Student: Our target is an MIT domain-containing protein from a Lokiarchaeota archaeon, possibly just one domain of it. What site are we looking at?

The target sequence: MQAQSDQKLRAPTHLGLLLKEAGSIALQAVNLDKENHPASTIPLYLHAAHLILESTILLTNGQGRFDFVKKAEEYLHRAKALIAQEITRNAEDNRKVTQIVDMSR

The starting design, a 78-residue minibinder: PDLLDVLVDVAFDSIGSEKDRKKVKKYVEIIKKSKGKKSEKALKKIKKILEKNGSENDEIGDVLVEMLEEYIEEKNKQ

This is the structural model for those sequences.
């Protein structure tokens, strides 16, 4: 019994606002990801995924909750991959610095 | 694979016309690849298809249209 959305056709809803914000942030994340800016990209994917997951609480069974959860998981997996790449790169940089110091001795 | 693709699939989940679903996906790709008049025309086509299919998934359809409008506006700034 969800009659309140019928009062004003096409009025904004909380679900609509969450998904619109998530989409805007995801677009920014994808663009920064393409430009290889991982420090800026990581929090945007996490934020977009968070907003999508919040929106799934408002979905009914017929509105594709699993599809939205799946998309949020994709953004989380991409953020995790970028974090792992940054950890690996930092470890490689530290090894190179150690190598240079050792050679100067 | 962005949120637009998920919104299309969800908005058309209860629609029996596979042709309409494919048309909307095609118009979304045109919007992604084009600017200006071509993108605006593609959006008009999407709106007509959503209106033809009635009030089912109206909320998700509205979000799809709003996001496509924002996407077009953002591309036009570039």
């Amino acid at each position: 019994m969800q009659a309140q959305s019928d009062q004003k056709l096409r009025a904004p809803t909380h679900l609509g606002l969450l998904l619109k914000e998530a989409g805007s942030i995801a677009l920014q994340a994808v663009n920064l990801d393409k430009e290889n800016h991982p420090a800026s990209t990581i929090p945007l994917y996490l934020h977009a995924a968070h907003l999508i997951l919040e929106s799934t609480i408002l979905l009914t069974n017929g509105q594709g909750r699993f599809d939205f959860v799946k998309k949020a998981e994709e953004y989380l997996h991409r953020a995790k991959a970028l974090i792992a790449q940054e950890i690996t790169r930092n470890a490689e940089d530290n090894r190179k610095v150690t190598q240079i110091v050792d050679m100067s001795r | 694979p962005d949120l637009l693709d998920v919104l299309v699939d969800v908005a058309f989940d209860s629609i029996g016309s596979e042709k309409d679903r494919k048309k909307v996906k095609k118009y979304v790709e045109i919007i992604k690849k084009s600017k200006g008049k071509k993108s605006e025309k593609a959006l008009k086509k999407i709106k007509k298809i959503l209106e033809k299919n009635g009030s089912e998934n109206d909320e998700i359809g509205d979000v799809l249209v709003e996001m496509l409008e924002e996407y077009i506006e953002e591309k036009n700034k570039q």

Tutor: A mostly helical surface with some adjoining loop residues. Every structure and every change in binding we discuss is computed rather than measured.

Student: The first step mutates the binder with L3→M and E59→Y. What consequence does that have for binding?

Tutor: L3 is in helix 1 and E59 in helix 4, but their contacts are unknown because the starting design has no reliable placement on the target. Predicted binding becomes weaker. The variant can't be placed reliably either, so no contacts explain it.

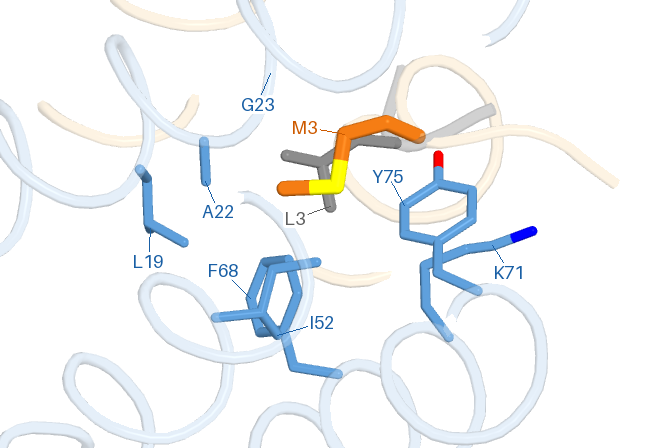
Binder L3→M with target L19, I52 and F68, showing the old side chain in gray, the new in orange and target residues in blue. Here and below, any dashes link polar atoms that lie close in one sampled model; the text counts only contacts that most of the models share.

Student: Do L3→R, D13→S and D62→I do anything at all?

Tutor: Yes, these mutations across helices 1 and 4 weaken predicted binding. The placement stays uncertain, and so does the cause.

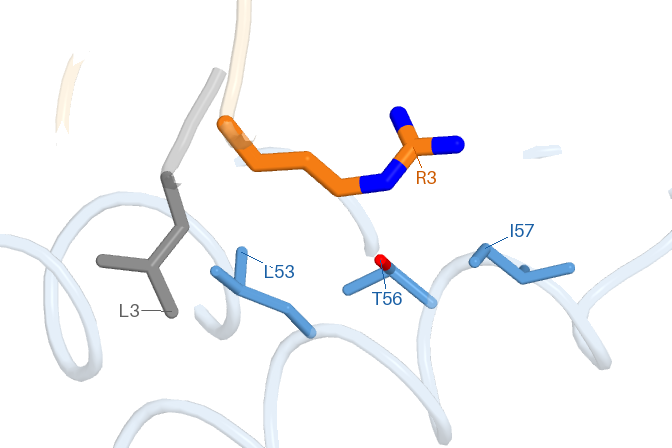
Binder L3→R with target L53, T56 and I57, the old binder overlaid on the new pose.

Student: What's the likely effect of D13→N with E70→Y, further along helix 4?

Tutor: Likely a loss in binding. Two negative charges go, but there is no dependable structure to show whether they matter.

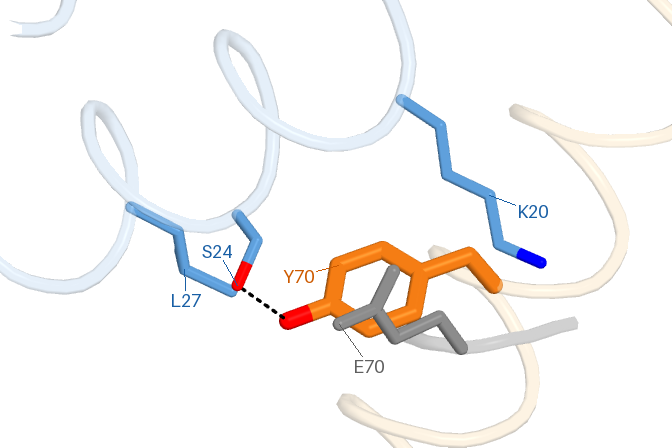
Binder E70→Y with target K20, S24 and L27.

Student: Is P1→M at the binder's tip, with V10→I in helix 1, worth it?

Tutor: Probably not; binding is predicted to fall, again with no trustworthy contacts to interpret.

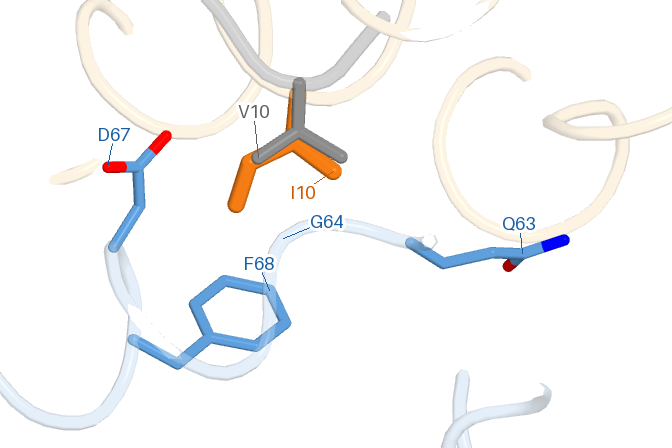
Binder V10→I with target Q63, D67 and F68.

Student: Does V6→F in helix 1, with D62→N and V63→S in helix 4, sacrifice binding strength?

Tutor: Yes, modelled strength drops, and the pose remains unresolved. The starting design is still the current lead.

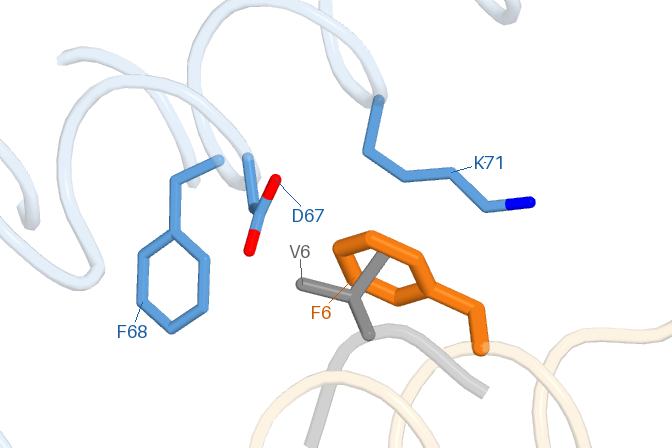
Binder V6→F with target D67, F68 and K71.

Student: What consequence do L3→F, V6→F and, in helix 4, E66→D have?

Tutor: Predicted binding becomes stronger, and this is now the current lead, with a well-defined pose. Binder F3 rests against target A22, G23 and I52, while F6 lies against target D67, F68 and K71. Binder D66 forms a salt bridge with target K20.

Small alanine and glycine residues plausibly leave room for a ring against the target helix. No single mutation gets the credit, though, and V6→F also appears in the previous, losing combination.

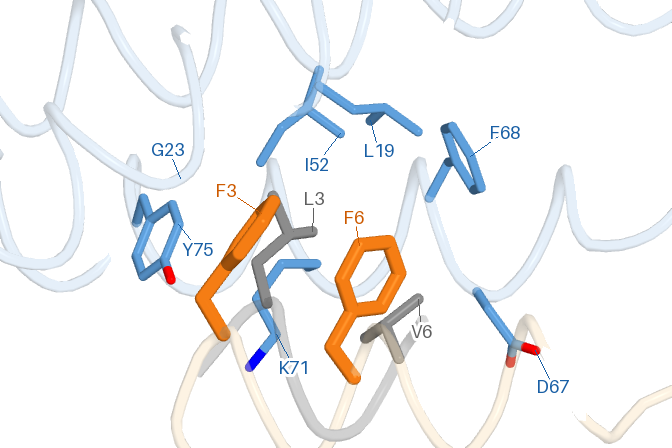
Binder L3→F and V6→F with target G23, I52, F68 and K71.

Student: Do F3→L and F6→V, reverting those rings, plus D13→P do anything? Binder D13 sits near the similarly charged target D67.

Tutor: Yes, they weaken predicted binding, and the pose becomes uncertain. Lost aromatic packing could be responsible, as could proline disrupting helix 1.

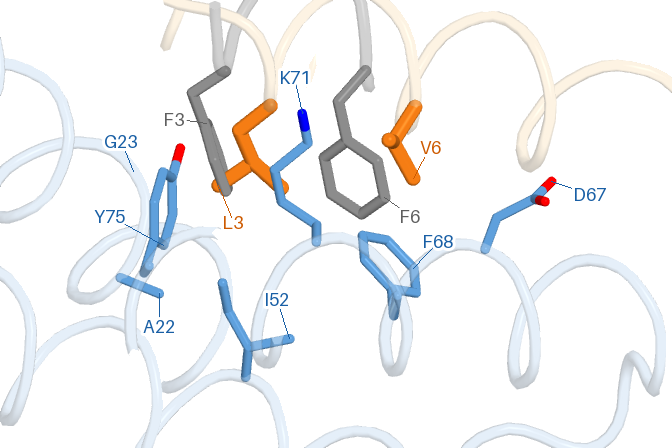
Binder F3→L and F6→V with target A22, G23, I52 and F68.

Student: What's the likely effect of A11→V and V63→T? Binder A11 has no consistent target contact, while V63 touches target G16 and L19.

Tutor: Likely a large gain, and both join the current lead. V11 still has no stable partner, T63 meets target G16 and K20, and binder I60 now reaches target F68. Threonine is about valine's size but more polar, so helix 4 may settle differently. V11 might act within the binder, and this step can't separate the two.

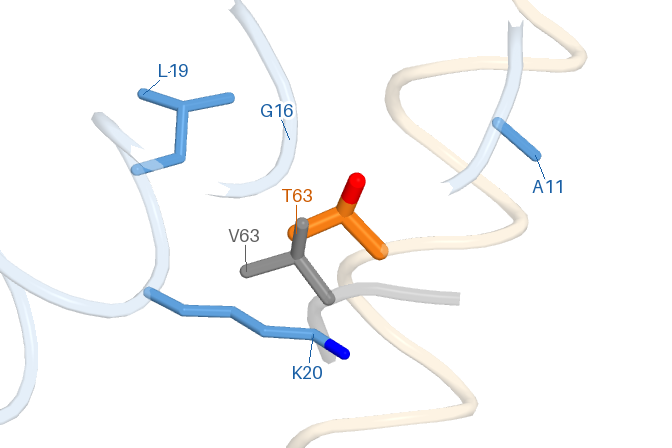
Binder V63→T with target G16, L19 and K20.

Student: Are F3→Y and D13→R worth it? F3 now touches target L19, A22, G23 and I52, and D13 remains near target D67.

Tutor: Probably not; binding is predicted to fall sharply, with no reliable pose left. Tyrosine's hydroxyl may fit poorly in that nonpolar patch, although arginine could contribute too.

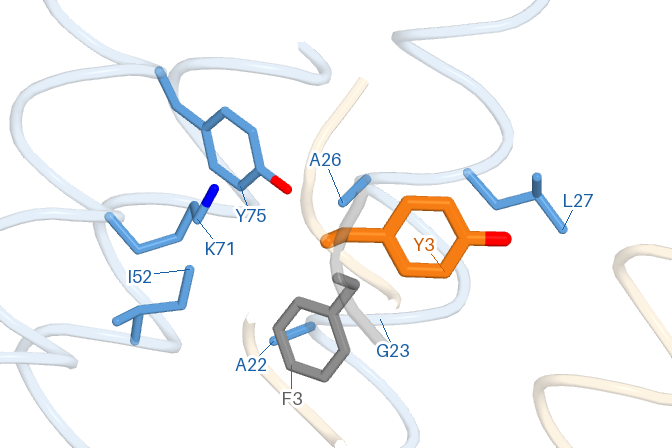
Binder F3→Y with target A22, G23, A26 and I52.

Student: Do F3→I and I60→Q sacrifice strength? F3 covers that same patch, and I60 contacts target F68.

Tutor: Yes, a great deal of predicted strength, and the placement becomes unclear. Branched isoleucine may not cover the surface as a flat ring does, and polar glutamine is probably a poorer partner for target F68.

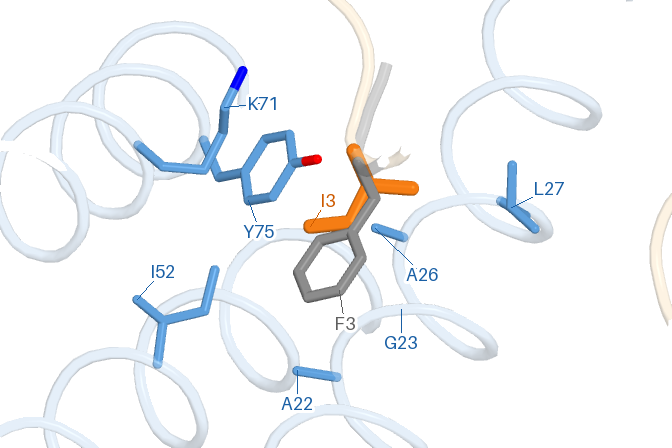
Binder F3→I with target A22, G23 and I52.

Student: What consequence do F12→V and D13→K have? Binder F12 makes no lasting target contact, and D13 still faces target D67.

Tutor: Computed binding becomes stronger, so both enter the current lead. K13 forms a salt bridge with target D67, while V12 stays out of the interface. Binder D2 gains a salt bridge to target K71 and a hydrogen bond to Y75, though it also nears the negative E74. Binder P1, V10 and E59 give up, respectively, a backbone hydrogen bond to target K71, contact with D67 and a hydrogen bond to T13.

Turning repulsion into attraction is a plausible reason, but it isn't isolated. Arginine at position 13, also positive, comes with a loss when paired with F3→Y.

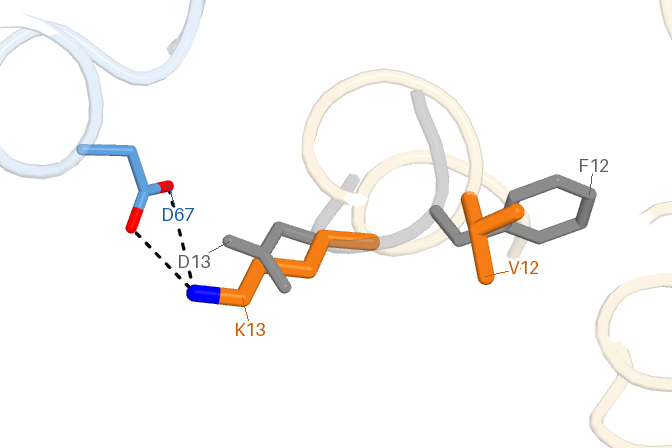
Binder D13→K and F12→V with target D67.

Student: What's the likely effect of F3→I, F6→I and D66→Q? The rings lie on the patches around target G23 and F68, and D66 pairs with target K20.

Tutor: Likely a large loss. No convincing pose remains, perhaps because both rings and a charge pair go at once.

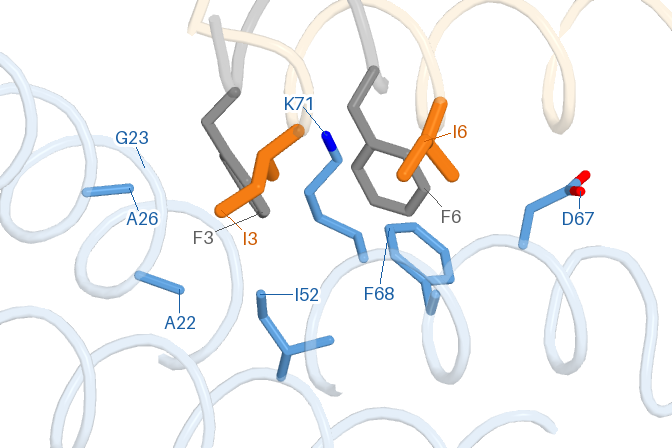
Binder F3→I and F6→I with target G23, I52, F68 and K71.

Student: Are F3→Y, D58→Y and M67→I worth it? F3 has its usual patch, the binder's loop residue D58 has no regular partner, and M67 leans on target K20.

Tutor: Probably not; a steep fall is predicted, and the binder can't be placed with confidence. That fits the suspicion about tyrosine at position 3, without clearing the other mutations.

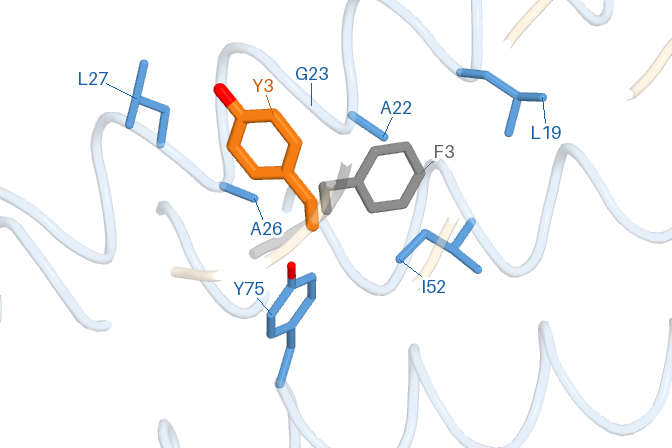
Binder F3→Y with target L19, A22, G23 and I52, the variant overlaid on the earlier design's pose.

Student: Do K13→Y and E70→Y sacrifice strength? The old residues form salt bridges with target D67 and K20, respectively.

Tutor: Yes, predicted strength drops heavily. Neither tyrosine keeps hold of the target, and binder M67 loses its contact with K20. Charge pairing seems more useful here than aromatic bulk, though each bridge's share is unknown.

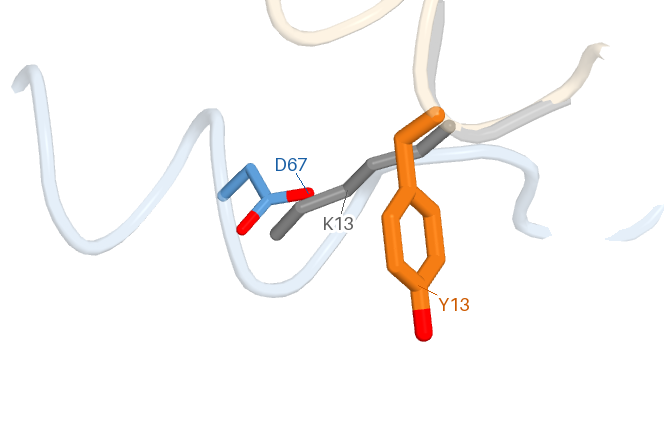
Binder K13→Y with target D67.

Student: What consequence do D2→N, K47→R and D62→N have? D2 engages target K71 and Y75 near E74, K47 in helix 3 has no steady partner, and D62 pairs with target R10.

Tutor: Modelled binding becomes weaker. N2 only grazes K71, N62 touches R10 without a salt bridge, and R47 approaches the likewise positive target K8. Binder P1 gains a backbone hydrogen bond to target Y75, and L7 settles against target F68, but these apparently don't offset the poorer charge matching.

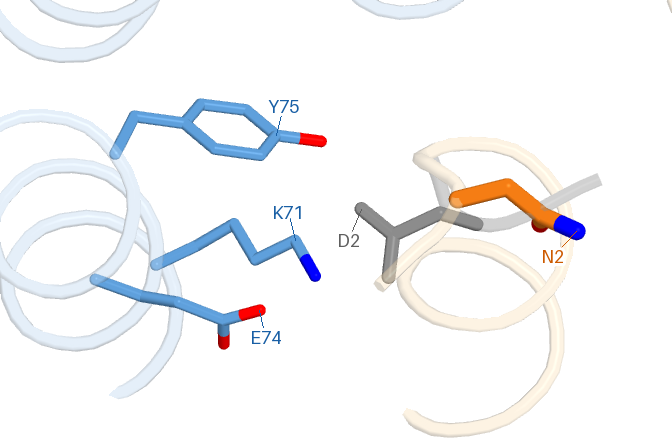
Binder D2→N with target K71, E74 and Y75.

Student: Do F3→L, L7→E and E59→L do anything? F3 sits on its nonpolar patch, L7 just brushes target L19 and F68, and E59 lies against target T13 and L15.

Tutor: Yes, they greatly weaken predicted binding and leave the pose in doubt. Besides removing the ring, they may put a charge beside hydrophobic target residues, where shedding water is costly.

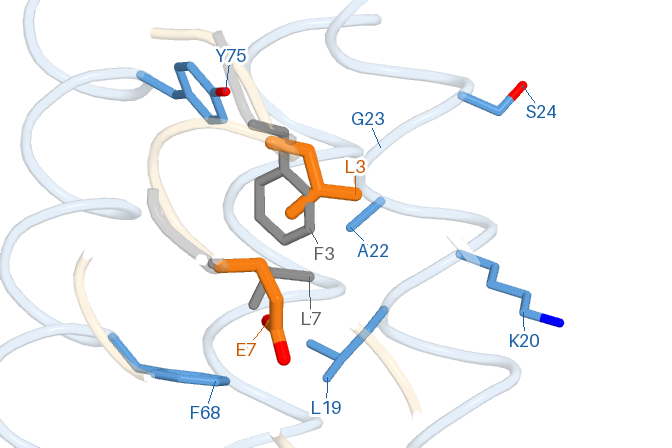
Binder F3→L and L7→E with target L19, G23 and F68, the variant overlaid on the earlier design's pose.

Student: What's the likely effect of D2→Q and F3→M? D2 holds target K71 and Y75, and F3 spans target L19, A22, G23 and I52.

Tutor: Likely a large loss. Q2 merely skims target V30, K71 and Y75, and M3 keeps only G23 and I52. In helix 4, binder E59 leaves target T13, and D62 and E70 lose their salt bridges. That suggests the start of helix 1 helps position the whole binder.

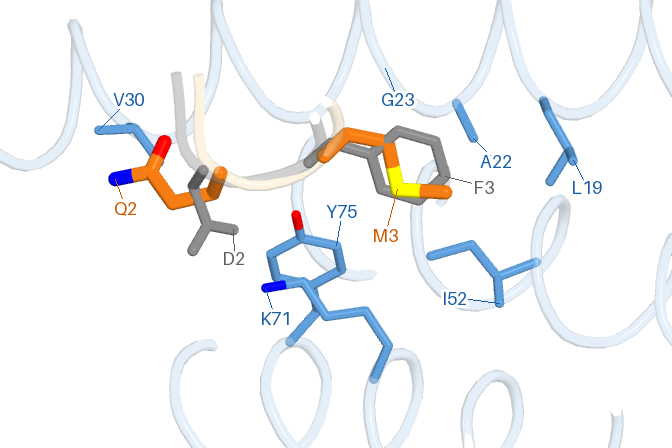
Binder F3→M and D2→Q with target G23, I52, K71 and Y75.

Student: Which design is best overall?

Tutor: The one carrying L3→F, V6→F, A11→V, F12→V, D13→K, V63→T and E66→D. It is predicted to bind far better than the start, with a confidently modelled interface.

Its sequence: PDFLDFLVDVVVKSIGSEKDRKKVKKYVEIIKKSKGKKSEKALKKIKKILEKNGSENDEIGDTLVDMLEEYIEEKNKQ

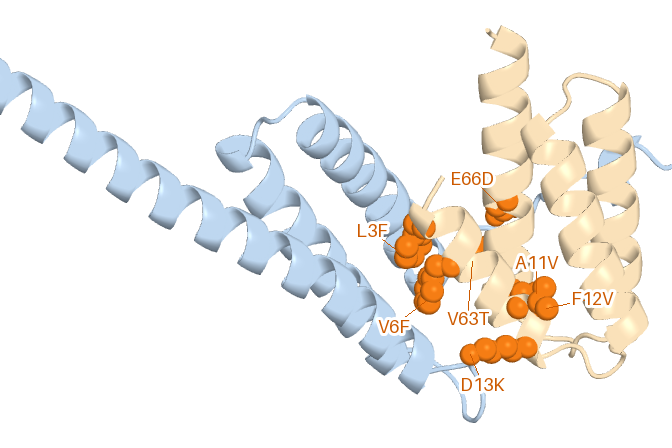
The final complex, with the target in pale blue, the binder in pale orange and side chains that differ from the start as orange spheres.

Student: So what does this target want from a binder?

Tutor: The predictions favor two helices presenting a hydrophobic centre edged with complementary charges. On helix 1, that means phenylalanine at position 3 against target L19, A22, G23 and I52, and another at position 6 against target D67, F68 and K71. Binder V10 and I60 add aliphatic contacts with F68, and I60 also reaches target L59. The compact T63 ends up against target G16 and L19, E59 against T13 and L15, and M67 against K20.

Around that centre, they favor acidic binder residues at position 2 for target K71, at 62 for R10, and at 66 and 70 for K20, with lysine at 13 for target D67.

They disfavor combinations that replace F3, even with tyrosine, remove those salt bridges, put proline in helix 1, or make binder positions 7 and 60 polar. Since every step changes several residues, each individual preference remains an inference.